Side-chain recognition between a nanobody and a biotin/lipoyl attachment domain

The target, a bacterial biotin/lipoyl attachment domain-containing protein: MVEVRLPQLGDSVTKAVVTSWLKAEGDRVEKDEPLLEVTTDKVTVEVPAEVSGVLKEIVAKEGDHVRMDDVLCRIEEG

The starting binder, a nanobody: DVQLVESGGGLVQPGGSLRLSCAASESFSSGSMMAWYRQGPGEQRELVAVIASNGRTNYADSVKGRFTISRDNAKNMVYLLMSNLRPEDTAVYYCNRNLRYPWGQGTQVTVSS

This is the structural model for those sequences.
């Protein structure tokens, strides 16, 4: 199971808010495919899948505040 | 393995313009999110501009109205058009795919009279 975490948004940016999910649990995803959007105080960015597989668990829900090391979702690779 | 090479930097006077280019080492037709970061002398690296997989753009407040990110998926190129440049825009500019390291060498932009 591969964990997807908040990407590096800048050396001083450590948190964001989950603004929308683009995929649902059970969906097939491909590497680099956008999974969700997160918003910092400056920008909204897409968070891409690290691997191809099945999106098994959404951990951070829309509206959640998330930090640099927080798990956003889990992908079963394959 | 996609590698990115930044180019187009140089010395420019305040108020001037430059277009930075970012070339990808291989074709990828799926929309990846592409971004430009910069790091000024003695500063932390900051996100400057983002173009999402669907083409939507976002900019840091410090560059809004002056910088334009664009992409040409057929050529595997991403551009940063910088207009009305100021001395505080002096930095090494880095392009990035999907907000992941490693970082390339970057391209130096120096705005000085």
């Amino acid at each position: 199971m591969v964990e997807v975490r908040l990407p590096q948004l800048g050396d001083s940016v450590t948190k964001a808010v989950v603004t929308s999910w683009l995929k649902a649990e059970g969906d097939r995803v491909e590497k680099d495919e956008p999974l969700l959007e997160v918003t910092t105080d400056k920008v909204t960015v897409e968070v891409p899948a690290e691997v191809s597989g099945v999106l098994k668990e959404i951990v951070a829900k829309e509206g959640d505040h998330v930090r640099m090391d927080d798990v956003l979702c889990r992908i079963e690779e394959g | 393995d996609v590698q990115l090479v930044e180019s187009g930097g140089g010395l420019v006077q305040p108020g001037g313009s430059l277009r930075l280019s970012c070339a990808a080492s291989e074709s990828f037709s799926s929309g990846s999110m592409m971004a430009w970061y910069r790091q000024g002398p003695g500063e932390q690296r900051e996100l400057v501009a983002v173009i999402a997989s669907n083409g939507r753009t976002n900019y840091a407040d410090s560059v809004k109205g002056r910088f334009t990110i664009s992409r040409d998926n057929a050529k595997n190129m991403v551009y940063l058009l910088m207009s009305n440049l100021r001395p505080e825009d002096t930095a090494v500019y880095y392009c990035n795919r999907n907000l992941r390291y490693p970082w390339g060498q970057g391209t130096q932009v120096t705005v000085s009279s």

The site on the target comprises a loop from Pro7 to Ser12, a stretch from Lys42 to Glu50 that includes a strand, and nearby Lys31, Asp32, Pro34 and Glu37. Residues are numbered sequentially along each chain, not by an antibody scheme. All structures and binding effects described here are computed, and none is measured. Each mutant is built on the running best, initially the starting binder.

1. A52Y and R97D are made together. Ala52 in CDR2 rests against the target's Glu46, and Arg97 in CDR3 forms a salt bridge with its Asp32. The variant is predicted to bind less tightly than the running best. No reliable pose emerges. Tyrosine may crowd the strand and aspartate may repel Asp32, but this mutant cannot separate the two effects. Neither edit is kept.

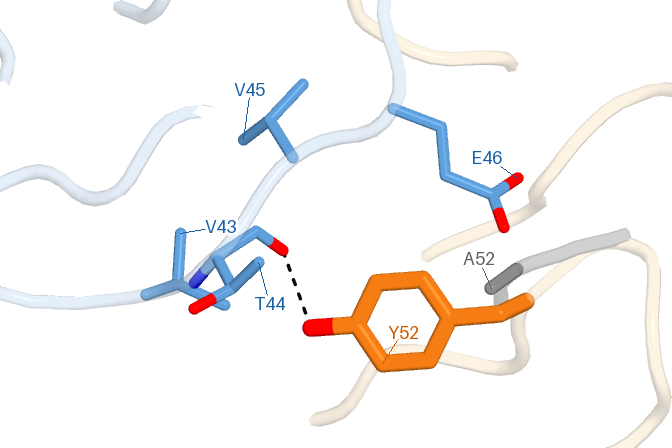
A52Y beside target residues Val43 to Glu46, with the old side chain gray, the new one orange and the target's residues blue. Throughout, dashed lines are the polar contacts of just the one model drawn; the text goes by what most predictions agree on, which may be fewer bonds.

2. M33Q changes a CDR1 methionine that lies against the target's Val45 and Glu46. Once it is made, the predicted interaction is strengthened. Gln33 still touches Glu46 and now hydrogen bonds to its backbone, while the binder's Tyr101 gains a hydrogen bond to the target's Gln8. Glutamine probably suits this spot because it combines methionine's reach with an amide that can pair with exposed backbone. This mutant becomes the running best.

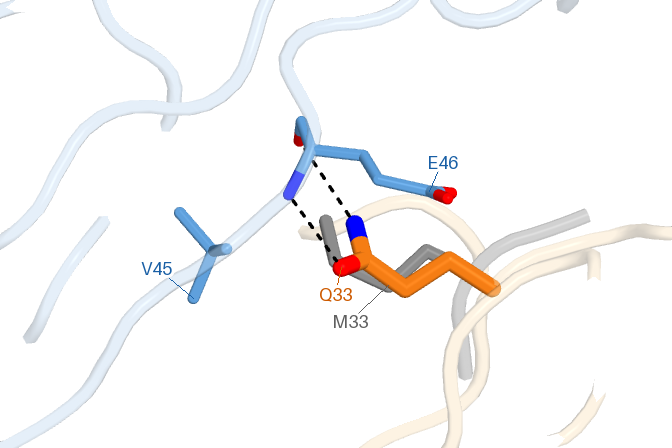
M33Q with the target's Val45 and Glu46.

3. Y59N replaces a CDR2 tyrosine that only grazes the target's Lys42 and Val43. Carrying it, the binder is expected to attach about as firmly as before. Asn59 just brushes Lys42, and so peripheral a position seems to contribute little with either side chain. The running best keeps Tyr59.

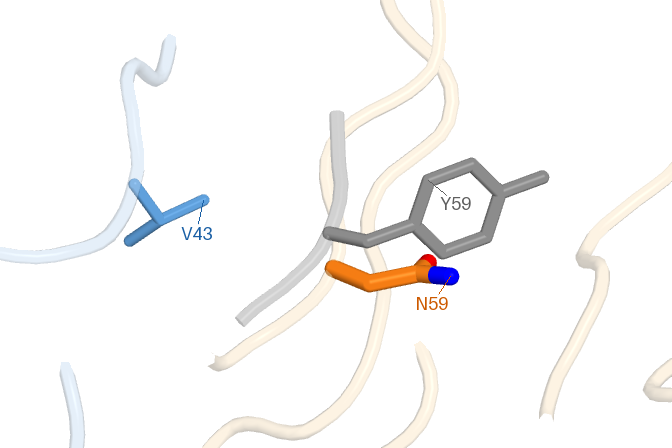
Y59N with the target's Val43.

4. N58I alters a CDR2 asparagine that contacts the target's Val43 and Thr44 and hydrogen bonds to the Thr44 backbone. With this edit, the complex is predicted to form less readily. Ile58 retains only the Val43 contact. A hydrocarbon side chain cannot replace the hydrogen bond, which probably explains the loss. Asn58 stays.

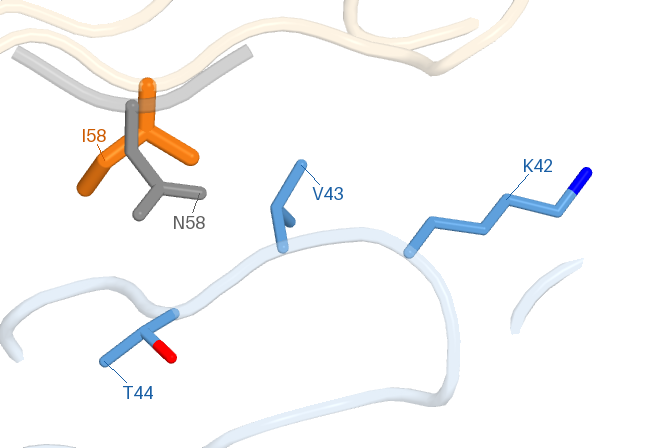
N58I with the target's Lys42, Val43 and Thr44.

5. N54P changes a CDR2 residue in marginal contact with the target's Glu46. The computed affinity declines. Pro54 has no lasting contact, and neighboring Ser53 loses its hydrogen bonds to Glu46. The Tyr101 bond to the target's Gln8 also goes, although the binder's Asn98 gains a bond to the target's Asp32. Proline restricts the backbone and lacks an amide hydrogen, so it may distort the loop that presents Ser53. The edit is dropped.

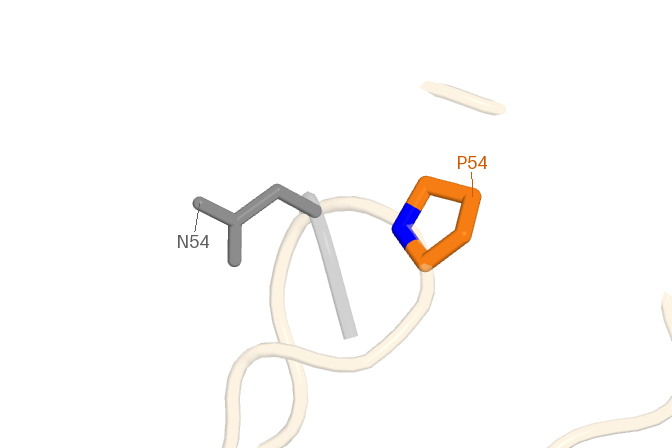
N54P, with no target residue near enough to be drawn.

6. N58Q is paired with L99D. Asn58 bonds to the target's Thr44 backbone, while Leu99 in CDR3 nestles against the target's Pro7 and Val45 and makes a main-chain hydrogen bond with its Gln8. The pair leaves the nanobody a far weaker binder in the prediction, with no dependable pose. A longer amide may overshoot Thr44, and a carboxylate is a poor match for a nonpolar patch; either or both could be responsible. Both are discarded.

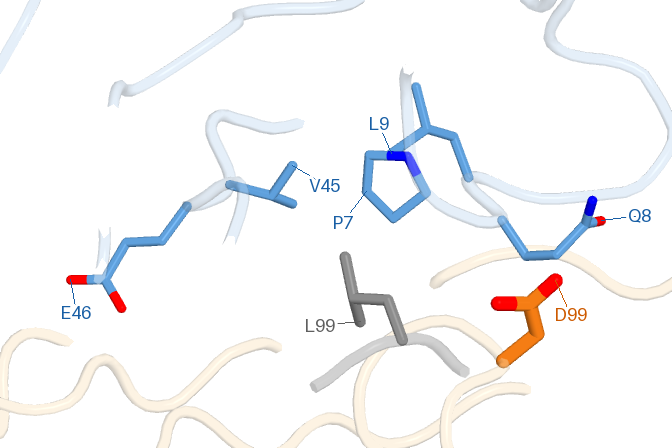
L99D, with the variant laid onto the earlier design's pose, beside the target's Pro7, Gln8, Leu9, Val45 and Glu46.

7. S32R is combined with Y101G. Ser32 in CDR1 has no persistent contact, whereas Tyr101 in CDR3 touches and hydrogen bonds to the target's Gln8. This variant should, by the prediction, bind more tightly than the running best. Arg32 reaches the target's Asp32, and Gly101 makes no steady contact. The binder's Tyr37 now lies against Gln8, and its Asn98 bonds to the Asp32 backbone. Its Arg100 trades a bond to the target's Ala49 backbone for contact with Pro48. Added positive charge plausibly suits this acidic region, and removing the ring may let neighbors settle, but neither edit is tested alone. Both enter the running best.

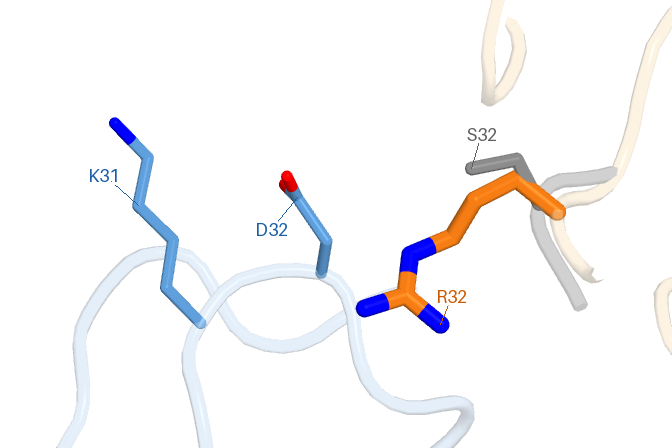
S32R with the target's Lys31 and Asp32.

8. N98K and G101D both alter CDR3. Asn98 bonds to the backbone of the target's Asp32 and touches its Pro48, while Gly101 has no regular partner. Once they are made, the predicted interaction is severely undermined. No trustworthy pose is found, so contacts offer no explanation. Lysine may be too long for the asparagine's niche, or aspartate may be unwelcome near an acidic surface. Neither is retained.

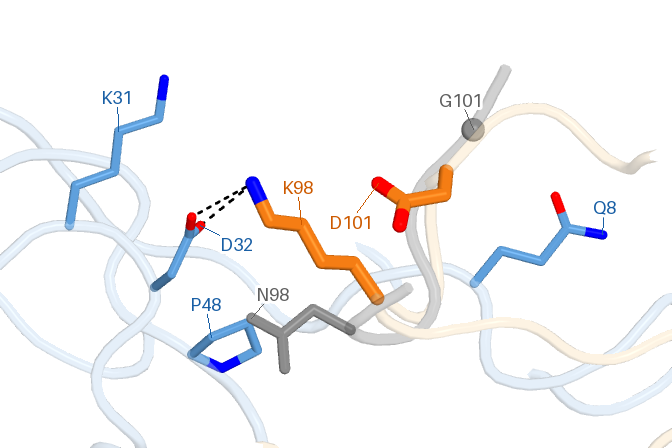
N98K and G101D with the target's Gln8, Lys31, Asp32 and Pro48.

9. L99M comes with R100W. Leu99 covers the target's Pro7 and Val45, and Arg100 forms salt bridges with its Asp32 and Glu50 while touching Pro48. Carrying both edits, the binder is expected to attach much less firmly. Met99 now meets Leu9 and Trp100 meets Pro7, with the salt bridges gone. The binder's Tyr37 and Arg45 also lose hydrogen bonds to the target's Gln8 and Asp11, respectively. The new nonpolar contacts apparently cannot repay these losses. The running best is unchanged.

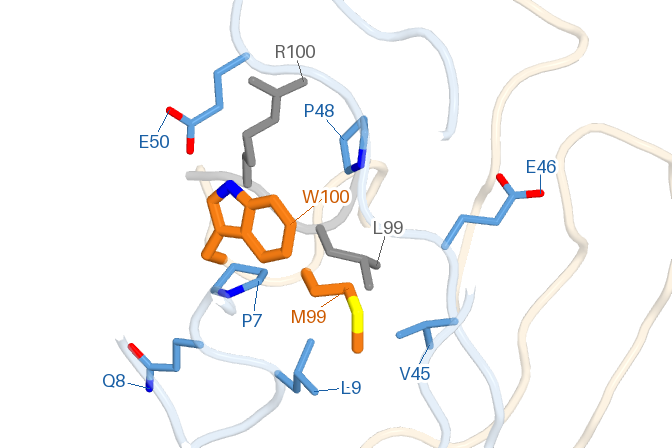
R100W and L99M with target residues including Pro7, Leu9, Val45, Pro48 and Glu50.

10. Y59F accompanies L99D. Tyr59 skims the target's Lys42 and Val43, and Leu99 sits against its Pro7 and Val45. With these edits, the complex is predicted to form less readily. Phe59 skims the same residues, but Asp99 gives up the leucine's contacts and lies near the like-charged Glu50 of the target. The binder's Arg32 gains a salt bridge to the target's Asp32, while its Asn98 and Arg100 lose contact with Pro48. Since position 59 tolerated asparagine, L99D is the likelier cause. Neither edit is kept.

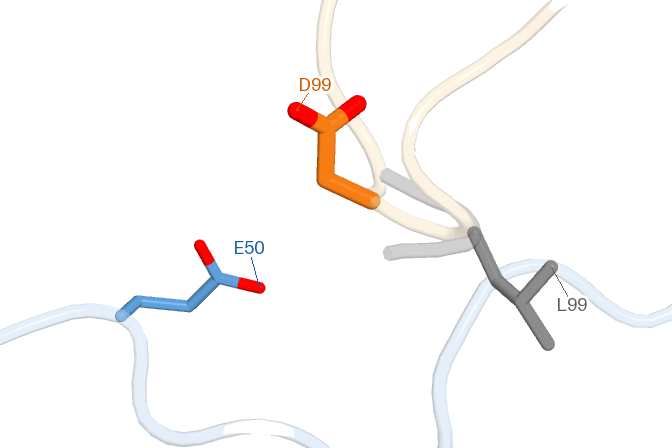
L99D, with the old binder laid onto the new pose, beside the target's Glu50.

11. A52L enlarges an alanine that, in the running best, makes only faint contact with the target's Glu46. The computed affinity improves. Leu52 lies against both Val45 and Glu46, probably filling space along the strand that a methyl group leaves empty. This mutant becomes the running best.

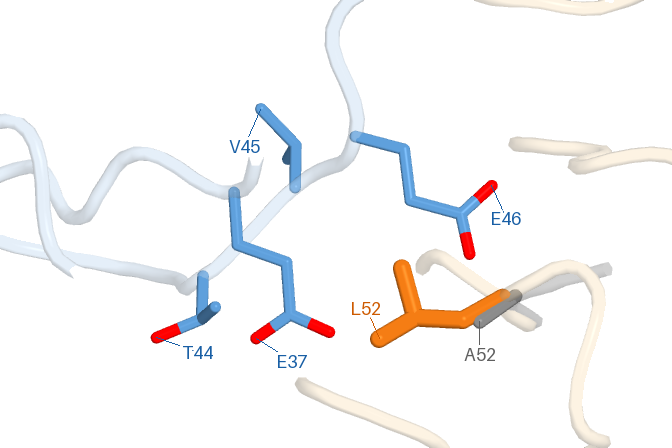
A52L with the target's Glu37, Thr44, Val45 and Glu46.

12. L52Y puts an aromatic ring in place of the leucine contacting the target's Val45 and Glu46. It leaves the nanobody a much weaker binder in the prediction. As in mutant 1, which also carried Tyr52, no reliable pose appears. The space seems to accept leucine but not a longer, rigid ring. Leu52 stays.

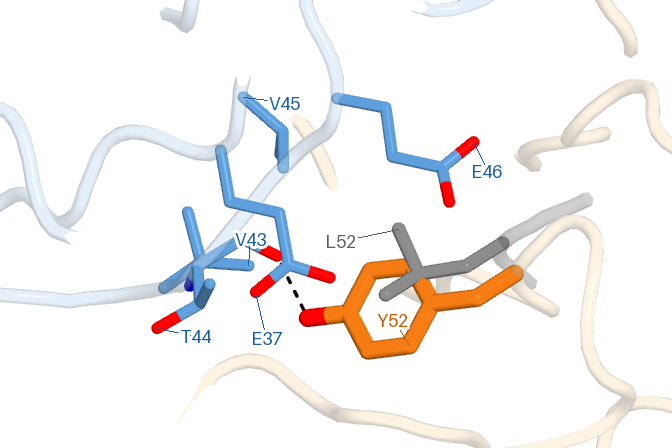
L52Y with the target's Glu37 and Val43 to Glu46.

13. N58W replaces the asparagine that touches the target's Val43 and Thr44 and bonds to the latter's backbone. The variant is predicted to bind far less tightly than the running best. Trp58 contacts Lys42 and Val43 and bonds to the Lys42 backbone instead. The binder's Tyr37 and Gln44 lose their packing against the target's Gln8 and Ser12, respectively. Together with N58I, this suggests that a compact group bonding specifically to Thr44 matters more than added surface. The edit is dropped.

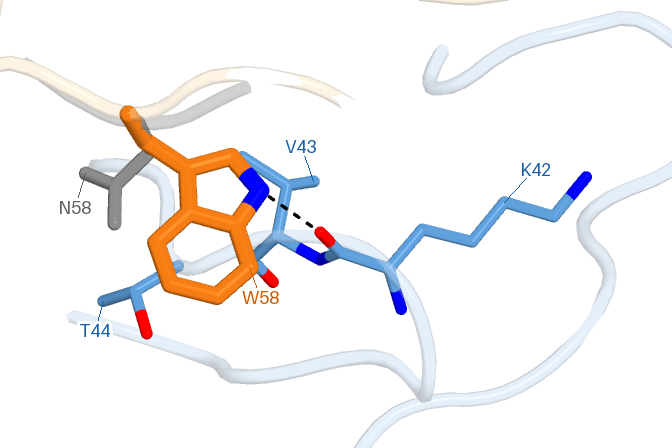
N58W with the target's Lys42, Val43 and Thr44.

14. L99Q and R100H change the leucine lying against the target's Pro7 and Val45 and the arginine bridging its Asp32 and Glu50. Once they are made, the modelled interaction is greatly undermined. Gln99 contacts Gln8 and Leu9 and bonds to the Gln8 backbone, while His100 merely brushes Pro7 and Glu50. The binder's Tyr37 again loses its hold on Gln8. Histidine, shorter and mostly neutral, is probably a poor substitute for arginine, though the loss of leucine may matter as much. Both edits are discarded.

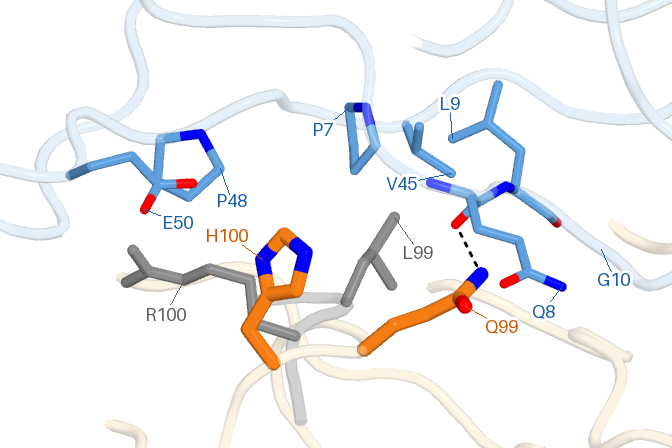
L99Q and R100H with target residues including Pro7, Gln8, Leu9, Val45 and Glu50.

15. Q33T shortens the glutamine that touches the target's Glu46 and bonds to its backbone. Carrying it, the binder is expected to attach far less firmly. The pose shifts, and Thr33 meets Pro48 instead. The binder's Arg32 leaves the target's Asp32 and approaches the like-charged Lys31. The binder's Leu52 loses Val45 and Ser53 loses its backbone bond to Glu46, although Arg56 gains a salt bridge there. Threonine is probably too short to hold the strand in register. Gln33 stays.

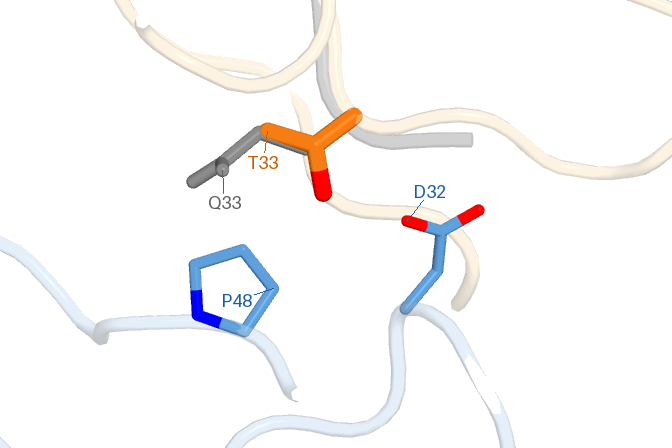
Q33T, with the old binder laid onto the new pose, beside the target's Asp32 and Pro48.

16. L52N substitutes a polar side chain for the leucine touching the target's Val45 and Glu46. With it, the complex is predicted to form less readily. Asn52 contacts only Glu46, and the binder's Tyr37 and Arg97 lose packing against the target's Gln8 and Asp32, respectively. Like alanine, asparagine misses Val45, which suggests that this nonpolar contact is the source of leucine's advantage. The edit is not kept.

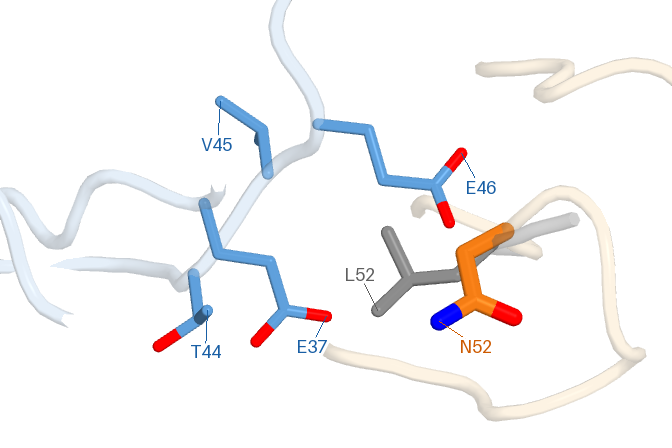
L52N with the target's Glu37, Thr44, Val45 and Glu46.

The best design overall is mutant 11, carrying S32R, M33Q, A52L and Y101G. It is predicted to bind far better than the starting binder, and its interface is modelled with confidence.

Its sequence: DVQLVESGGGLVQPGGSLRLSCAASESFSSGRQMAWYRQGPGEQRELVAVILSNGRTNYADSVKGRFTISRDNAKNMVYLLMSNLRPEDTAVYYCNRNLRGPWGQGTQVTVSS

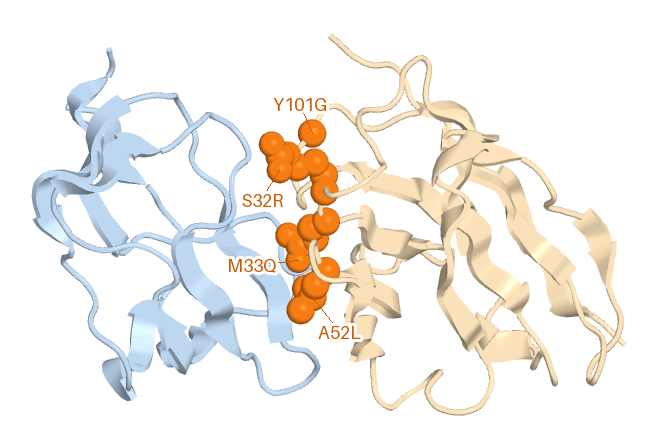
The final complex, with the target pale blue, the binder pale orange and the side chains that differ from the start as orange spheres.

Along the target's Val43 to Glu46 strand, the predictions favor well-fitted hydrogen-bonding groups: glutamine at binder position 33 for the Glu46 backbone, serine at 53 for Glu46, and asparagine at 58 for the Thr44 backbone. Around the target's Val45 and Pro7, they favor medium-sized aliphatic side chains, with leucine at 52 and, on evidence from paired edits only, at 99.

The target's acidic residues are met by arginines, at binder positions 32, 97 and 100 for Asp32, 100 for Glu50 and 56 for Glu37, though none is tested alone. The binder's Asn98 adds a bond to the Asp32 backbone. Its framework residues Tyr37, Gln44, Arg45 and Trp103 hold the target's Gln8 to Ser12 segment. Position 59 appears tolerant, and 101 can do without a side chain, at least alongside Arg32.

The predictions disfavor bulky rings at 52 and 58, a small or polar residue at 52, a purely nonpolar one at 58, a short one at 33 and proline at 54. Every mutant that puts aspartate into CDR3 or replaces Leu99 and Arg100 together also fares worse.